Mutating a nanobody against a Eubacteriales nitroreductase

The target was a nitroreductase from Eubacteriales: MDFKQLATDRYSCRKFSDREVDEQTINHLLEIQRLAPTACNKQAQRIYILKGEKGRETIANATPHTFGANLFFVVCYDRDDCWVRRCDGFAGGSMDAVIAGCHLDLAIAEHGLGTCWVGDFDPVKLTEAMKLPDNHIPMVIFPIGYPAKDARPSRQHFDRKPLEHTVIDPS

The starting nanobody, numbered sequentially rather than by an antibody scheme: EVQLVESGGGLVQPGRSLTLSCAASGFTIINLDVGWYRQAPGKQRELVAAIHGGTIKYADSVKGRFTISRDNAKNSIYLQMNSLRPEDTALYYCAADQTGTYDHYWGQGTQVTVSS

All structures, and every verdict on whether a mutation helped, hurt or made no difference, were computed rather than measured.

1. H104W, in the binder's CDR3, was predicted to be severely damaging compared with the starting design, which served as the running best. His104 had hydrogen-bonded to target Arg14 and rested against target Arg152, Pro153 and Ser154. The variant could not be placed reliably on the target, perhaps because an indole cannot reproduce the fit and polar contact of the smaller imidazole.

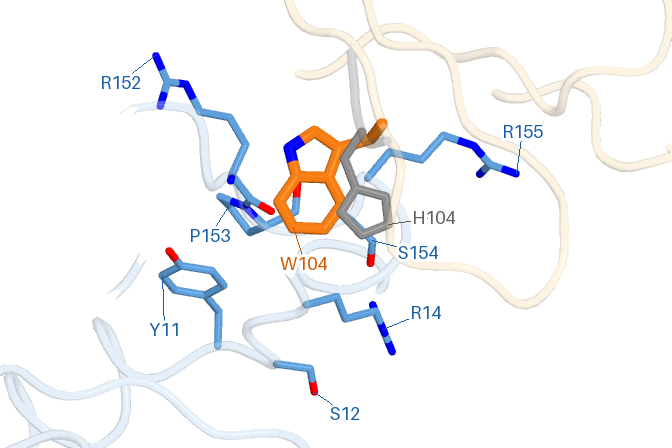
H104W, with the old side chain in gray, the new one in orange and target residues, including Arg14, Arg152, Pro153 and Ser154, in blue. In every panel, a dashed line is a polar contact in that particular model; the text follows the consensus of the predictions, so the two can differ.

2. With D97E, also in CDR3, predicted binding was sharply reduced. Binder Asp97 had lain against target Arg155, forming a salt bridge with its side chain and a hydrogen bond to its backbone. Glutamate kept the charge but gave no dependable complex, which suggests that one extra methylene puts the carboxylate out of position.

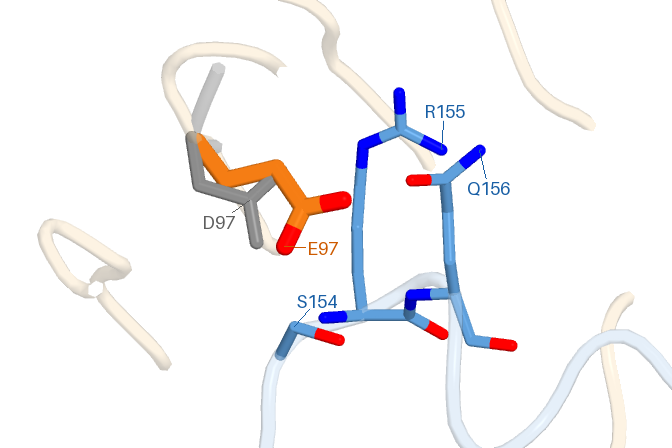
D97E beside target Ser154, Arg155 and Gln156.

3. D97S was predicted to destabilize the complex greatly, and no clear binding mode emerged. Serine is small and can hydrogen-bond, but it is neutral and has a shorter reach than aspartate. It probably could not replace the original grip on target Arg155.

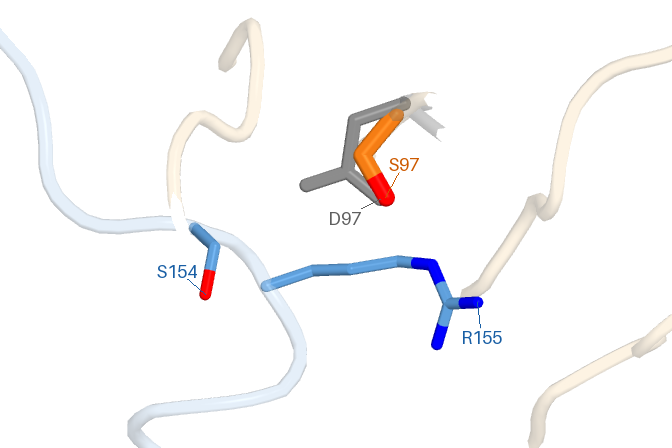
D97S with target Ser154 and Arg155.

4. D97W also left predicted binding far below that of the running best. The carboxylate that had paired with target Arg155 gave way to a bulky aromatic ring. Tryptophan can stack on arginine in other settings, but no credible arrangement appeared here, plausibly because both charge and shape were lost.

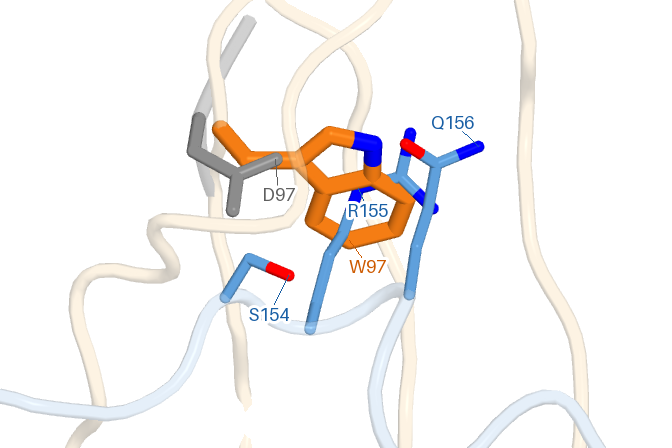
D97W near target Ser154, Arg155 and Gln156.

5. A50P, in CDR2, was predicted to be highly damaging. Binder Ala50 had only grazed target Arg155, so that contact hardly explains why the variant had no settled position on the target. Proline removes a backbone NH and restricts the chain, and it may have distorted the binder's own strand.

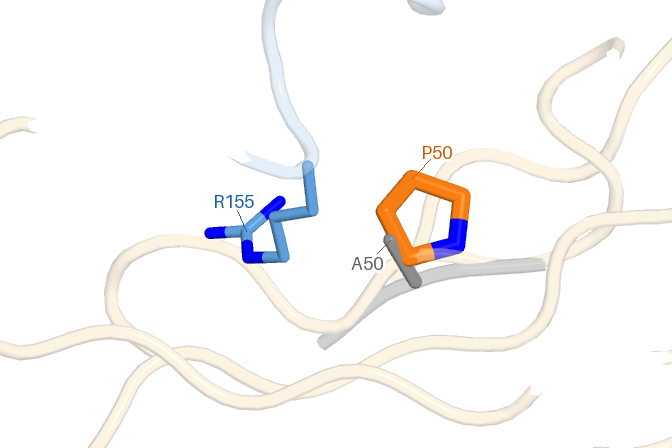
A50P and target Arg155.

6. Predicted binding was greatly reduced by A95E, at the base of CDR3. Binder Ala95 had made only glancing contact with target Arg155. An acid near an arginine can look attractive, but the modelled complex became unreliable, possibly because this position has no room for a larger, charged group.

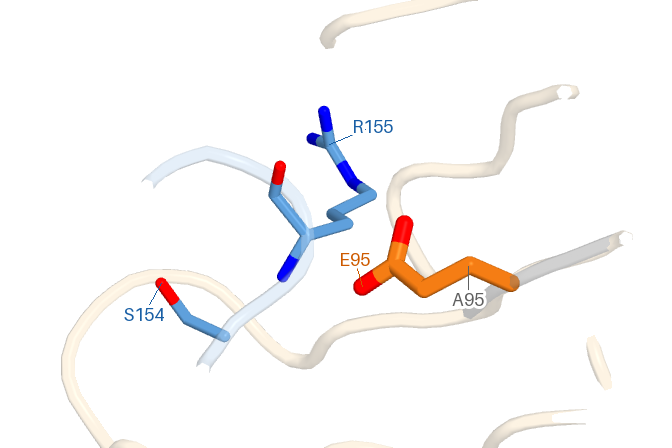
A95E alongside target Ser154 and Arg155.

7. H104F was predicted to destabilize the complex severely, leaving the binder's placement uncertain. Phenylalanine kept a flat ring that might in principle lie against target Arg152, Pro153 and Ser154, but it lacks the nitrogens that let histidine hydrogen-bond to target Arg14. Aromatic character alone was apparently insufficient.

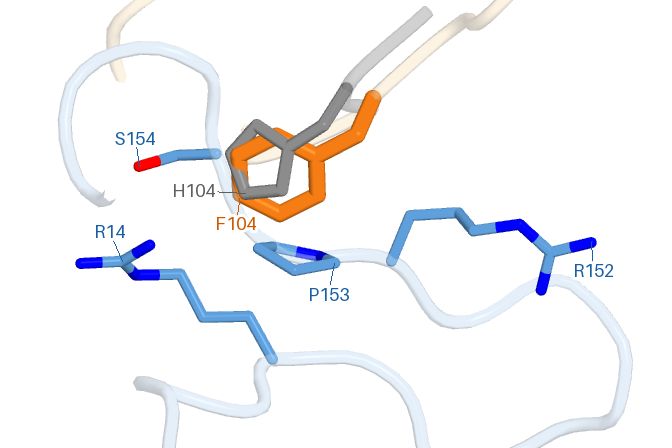
H104F among target Arg14, Arg152, Pro153 and Ser154.

8. H104M brought a large reduction in predicted binding as well. A flexible, nonpolar methionine might have adapted to the target surface around Pro153, yet it yielded no trustworthy complex. Taken with the tryptophan and phenylalanine results, this suggests that the site favors histidine's combination of compact shape and polarity.

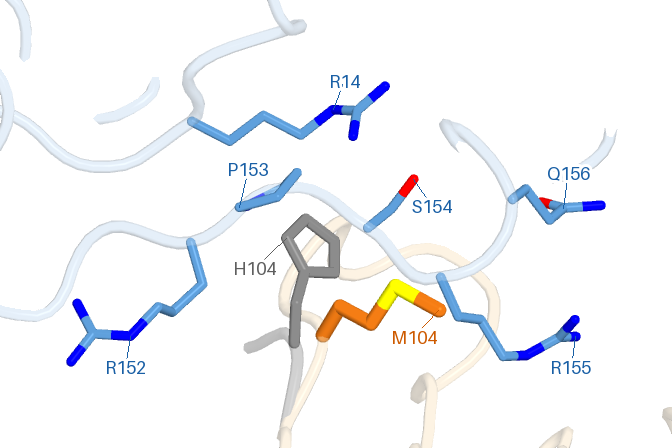
H104M with target Arg14 and the stretch from Arg152 to Gln156.

9. D103S, in CDR3, was predicted to be very damaging. Binder Asp103 had formed a salt bridge with target Lys15, which a neutral hydroxyl cannot do. The variant had no well-defined binding mode, so this charge pair may help to hold the loop on the target.

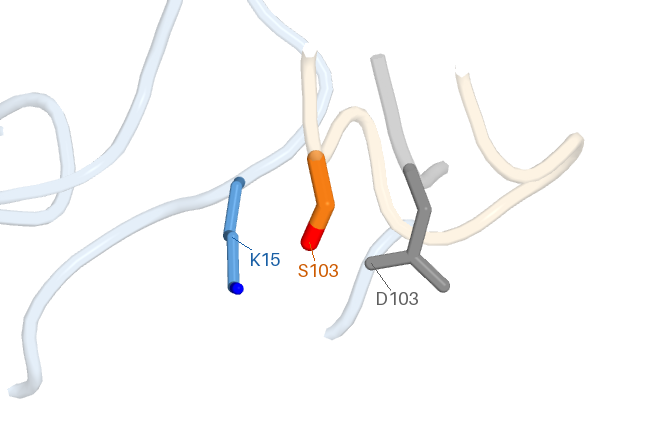
D103S next to target Lys15.

10. For T99D, another CDR3 mutation, the prediction was a strongly destabilized complex. Binder Thr99 had hydrogen-bonded to target Gln156, whereas the aspartate variant was too uncertain for contacts to be assigned. The added charge or the loss of threonine's branched shape may have mattered more than the hydrogen bond itself.

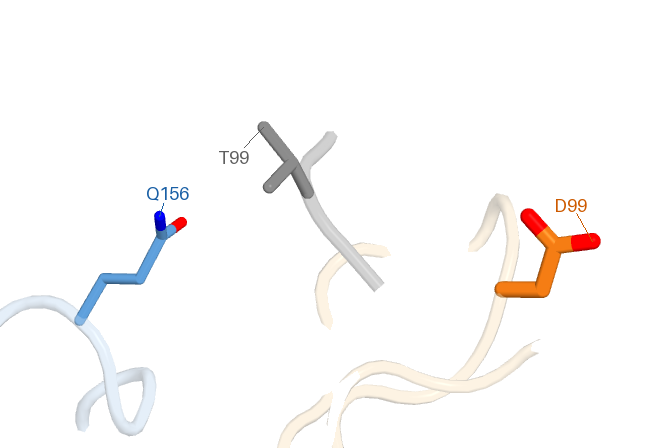
T99D and target Gln156.

11. T101E reduced predicted binding steeply and left no convincing complex. Thr101, in the binder's CDR3, had only brushed target Arg14, and the contacts do not explain so large an effect. Having an arginine in the neighborhood was evidently not enough to make an acid useful.

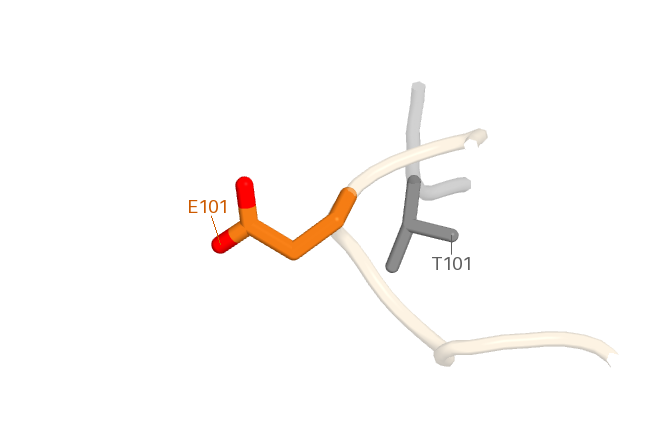
T101E, with no target residue close enough to be drawn.

12. D33L, in CDR1, was predicted to be heavily damaging. Binder Asp33 had sat against target Arg155 and formed a salt bridge with it. Leucine has a similar branched outline but no charge, and the variant could not be positioned with any certainty. The likely cost was putting hydrocarbon where the guanidinium group had met an acid.

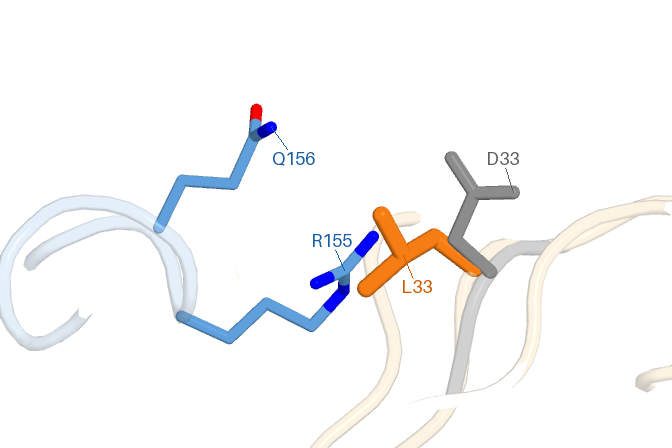
D33L beside target Arg155 and Gln156.

13. With A95D, predicted binding was again far lower, and no reliable structure of the complex resulted. Aspartate is shorter than the glutamate of trial 6, but it too failed to improve on alanine's marginal contact with target Arg155. Both results fit a position that needs a small, uncharged side chain.

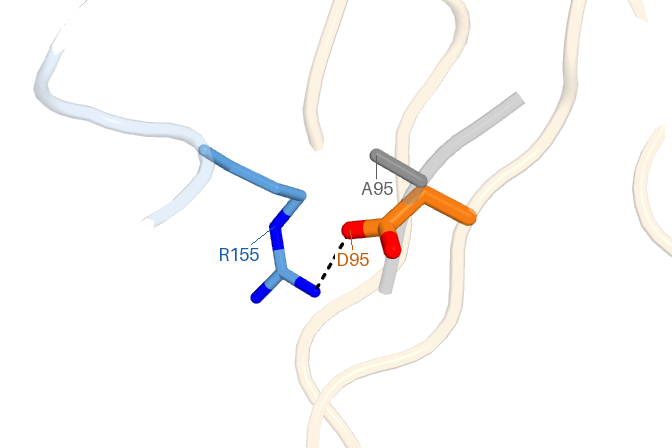
A95D near target Arg155.

14. D97N was predicted to destabilize the complex greatly, so the starting design remained the running best. Asparagine nearly matches aspartate in shape and can hydrogen-bond, but it cannot form the salt bridge with target Arg155, and the binding mode became unclear. Since glutamate had kept the charge and also fared badly, binder position 97 appears to need both the charge and the length of aspartate.

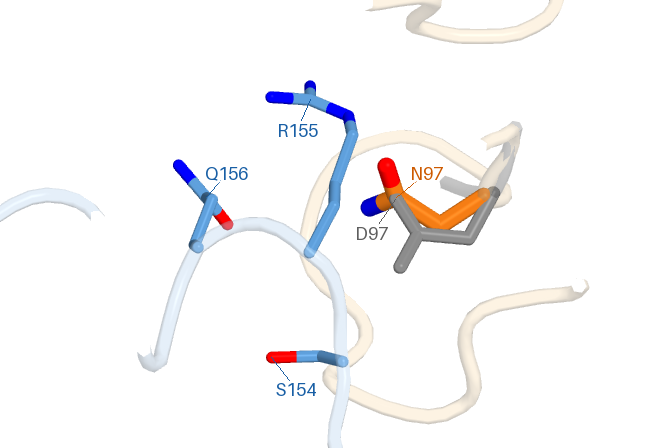
D97N with target Ser154, Arg155 and Gln156.

15. H52E, in CDR2, was predicted to be highly advantageous and was carried forward as the new running best. Binder His52 had hydrogen-bonded to target Arg155, whereas Glu52 lay against it and formed a salt bridge, joining binder Asp33 and Asp97 around the same arginine. Elsewhere, binder Tyr37 gained a hydrogen bond to target Arg155, and binder Lys57 gained a salt bridge with target Asp159. There were costs: binder Asp33 lost its close packing on the arginine while keeping the salt bridge, binder Thr99 lost its hydrogen bond to target Gln156, and Glu52 sat near the like charge of target Asp159. Better charge pairing probably outweighed these, with Lys57 perhaps easing the repulsion. The result also suggests that the Thr99 hydrogen bond alone was not the explanation for trial 10.

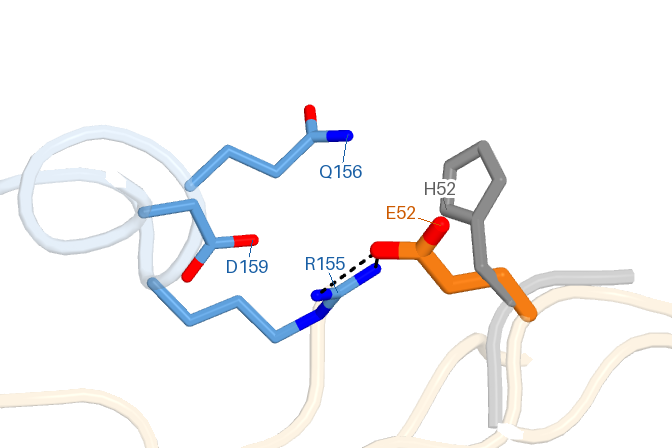
H52E with target Arg155, Gln156 and Asp159.

16. Adding G100K to the H52E design plainly improved predicted binding, and the double mutant became the running best. Neither glycine nor lysine at this CDR3 position made a persistent contact with the target, so the contacts do not account for the gain. Replacing glycine may have stiffened the loop, or the positive charge may have offset the binder's nearby acids, but both ideas are conjecture.

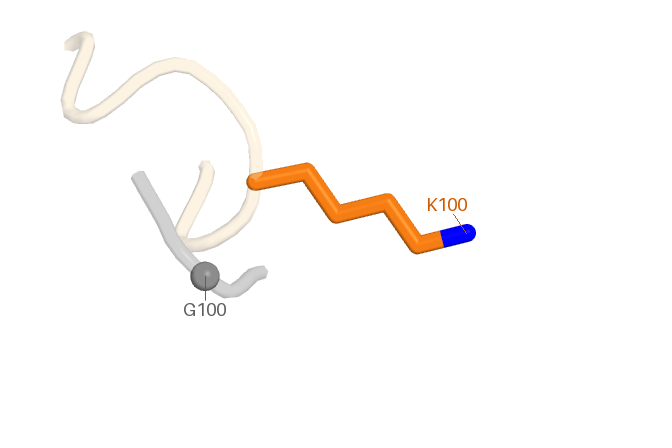
G100K, with no target residue near enough to be shown.

17. Y102M, made in CDR3 on top of H52E/G100K, was predicted to be tolerated, with binding essentially unchanged, and was not carried forward. In the running best, binder Tyr102 leaned on target Arg14 and Phe67 and hydrogen-bonded to target His65. Met102 kept the packing but lost the hydrogen bond, and binder Asp103 no longer sat close to the like charge of target Asp150. Packing may be the main job of this position, or the lost bond and the relieved repulsion may have cancelled out.

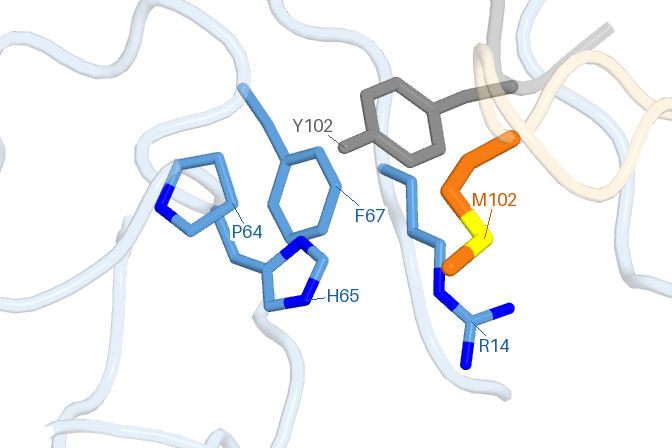
Y102M among target Arg14, Pro64, His65 and Phe67.

The best design of the series was H52E/G100K, which had a confidently modelled interface and predicted binding far above that of the start: EVQLVESGGGLVQPGRSLTLSCAASGFTIINLDVGWYRQAPGKQRELVAAIEGGTIKYADSVKGRFTISRDNAKNSIYLQMNSLRPEDTALYYCAADQTKTYDHYWGQGTQVTVSS

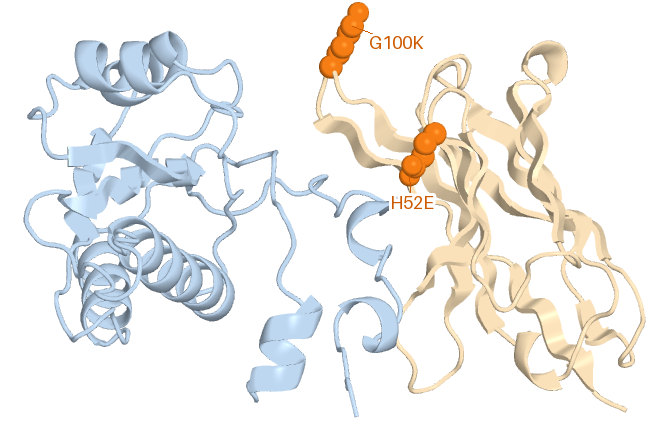
The whole final complex, with the target in pale blue, the binder in pale orange and the side chains changed by H52E/G100K as orange spheres.

The predictions favor a binder organized around target Arg155, with acids at binder positions 33, 52 and 97. Aspartate was preferred to every alternative tried at 97, where it also hydrogen-bonded to target Ser154 in the final model. Aspartate beat leucine at 33, and glutamate at 52 gave the largest gain. Around this core, the binder's framework aromatics Tyr37 and Trp106 lay against target Arg155 and Phe158, binder Arg45 also met that phenylalanine, and binder Lys57 paired with target Asp159. Those binder positions were never mutated, so their importance rests on modelled contacts alone.

Along CDR3, the predictions favor an acid at 103 facing target Lys15, and histidine at 104 against target Arg152, Pro153 and Ser154, although its hydrogen bond to target Arg14 was absent from the final model. Position 102 accepted either tyrosine or methionine to cover target Arg14 and Phe67, and lysine was better than glycine at 100. The changes to avoid are neutral replacements for the binder's salt-bridging aspartates, large hydrophobic residues at 104, proline at 50, and acids at 95, 99 or 101. Although this patch of the target is rich in basic residues, added negative charge was predicted to help only at position 52, where it could reach target Arg155 and pair with it.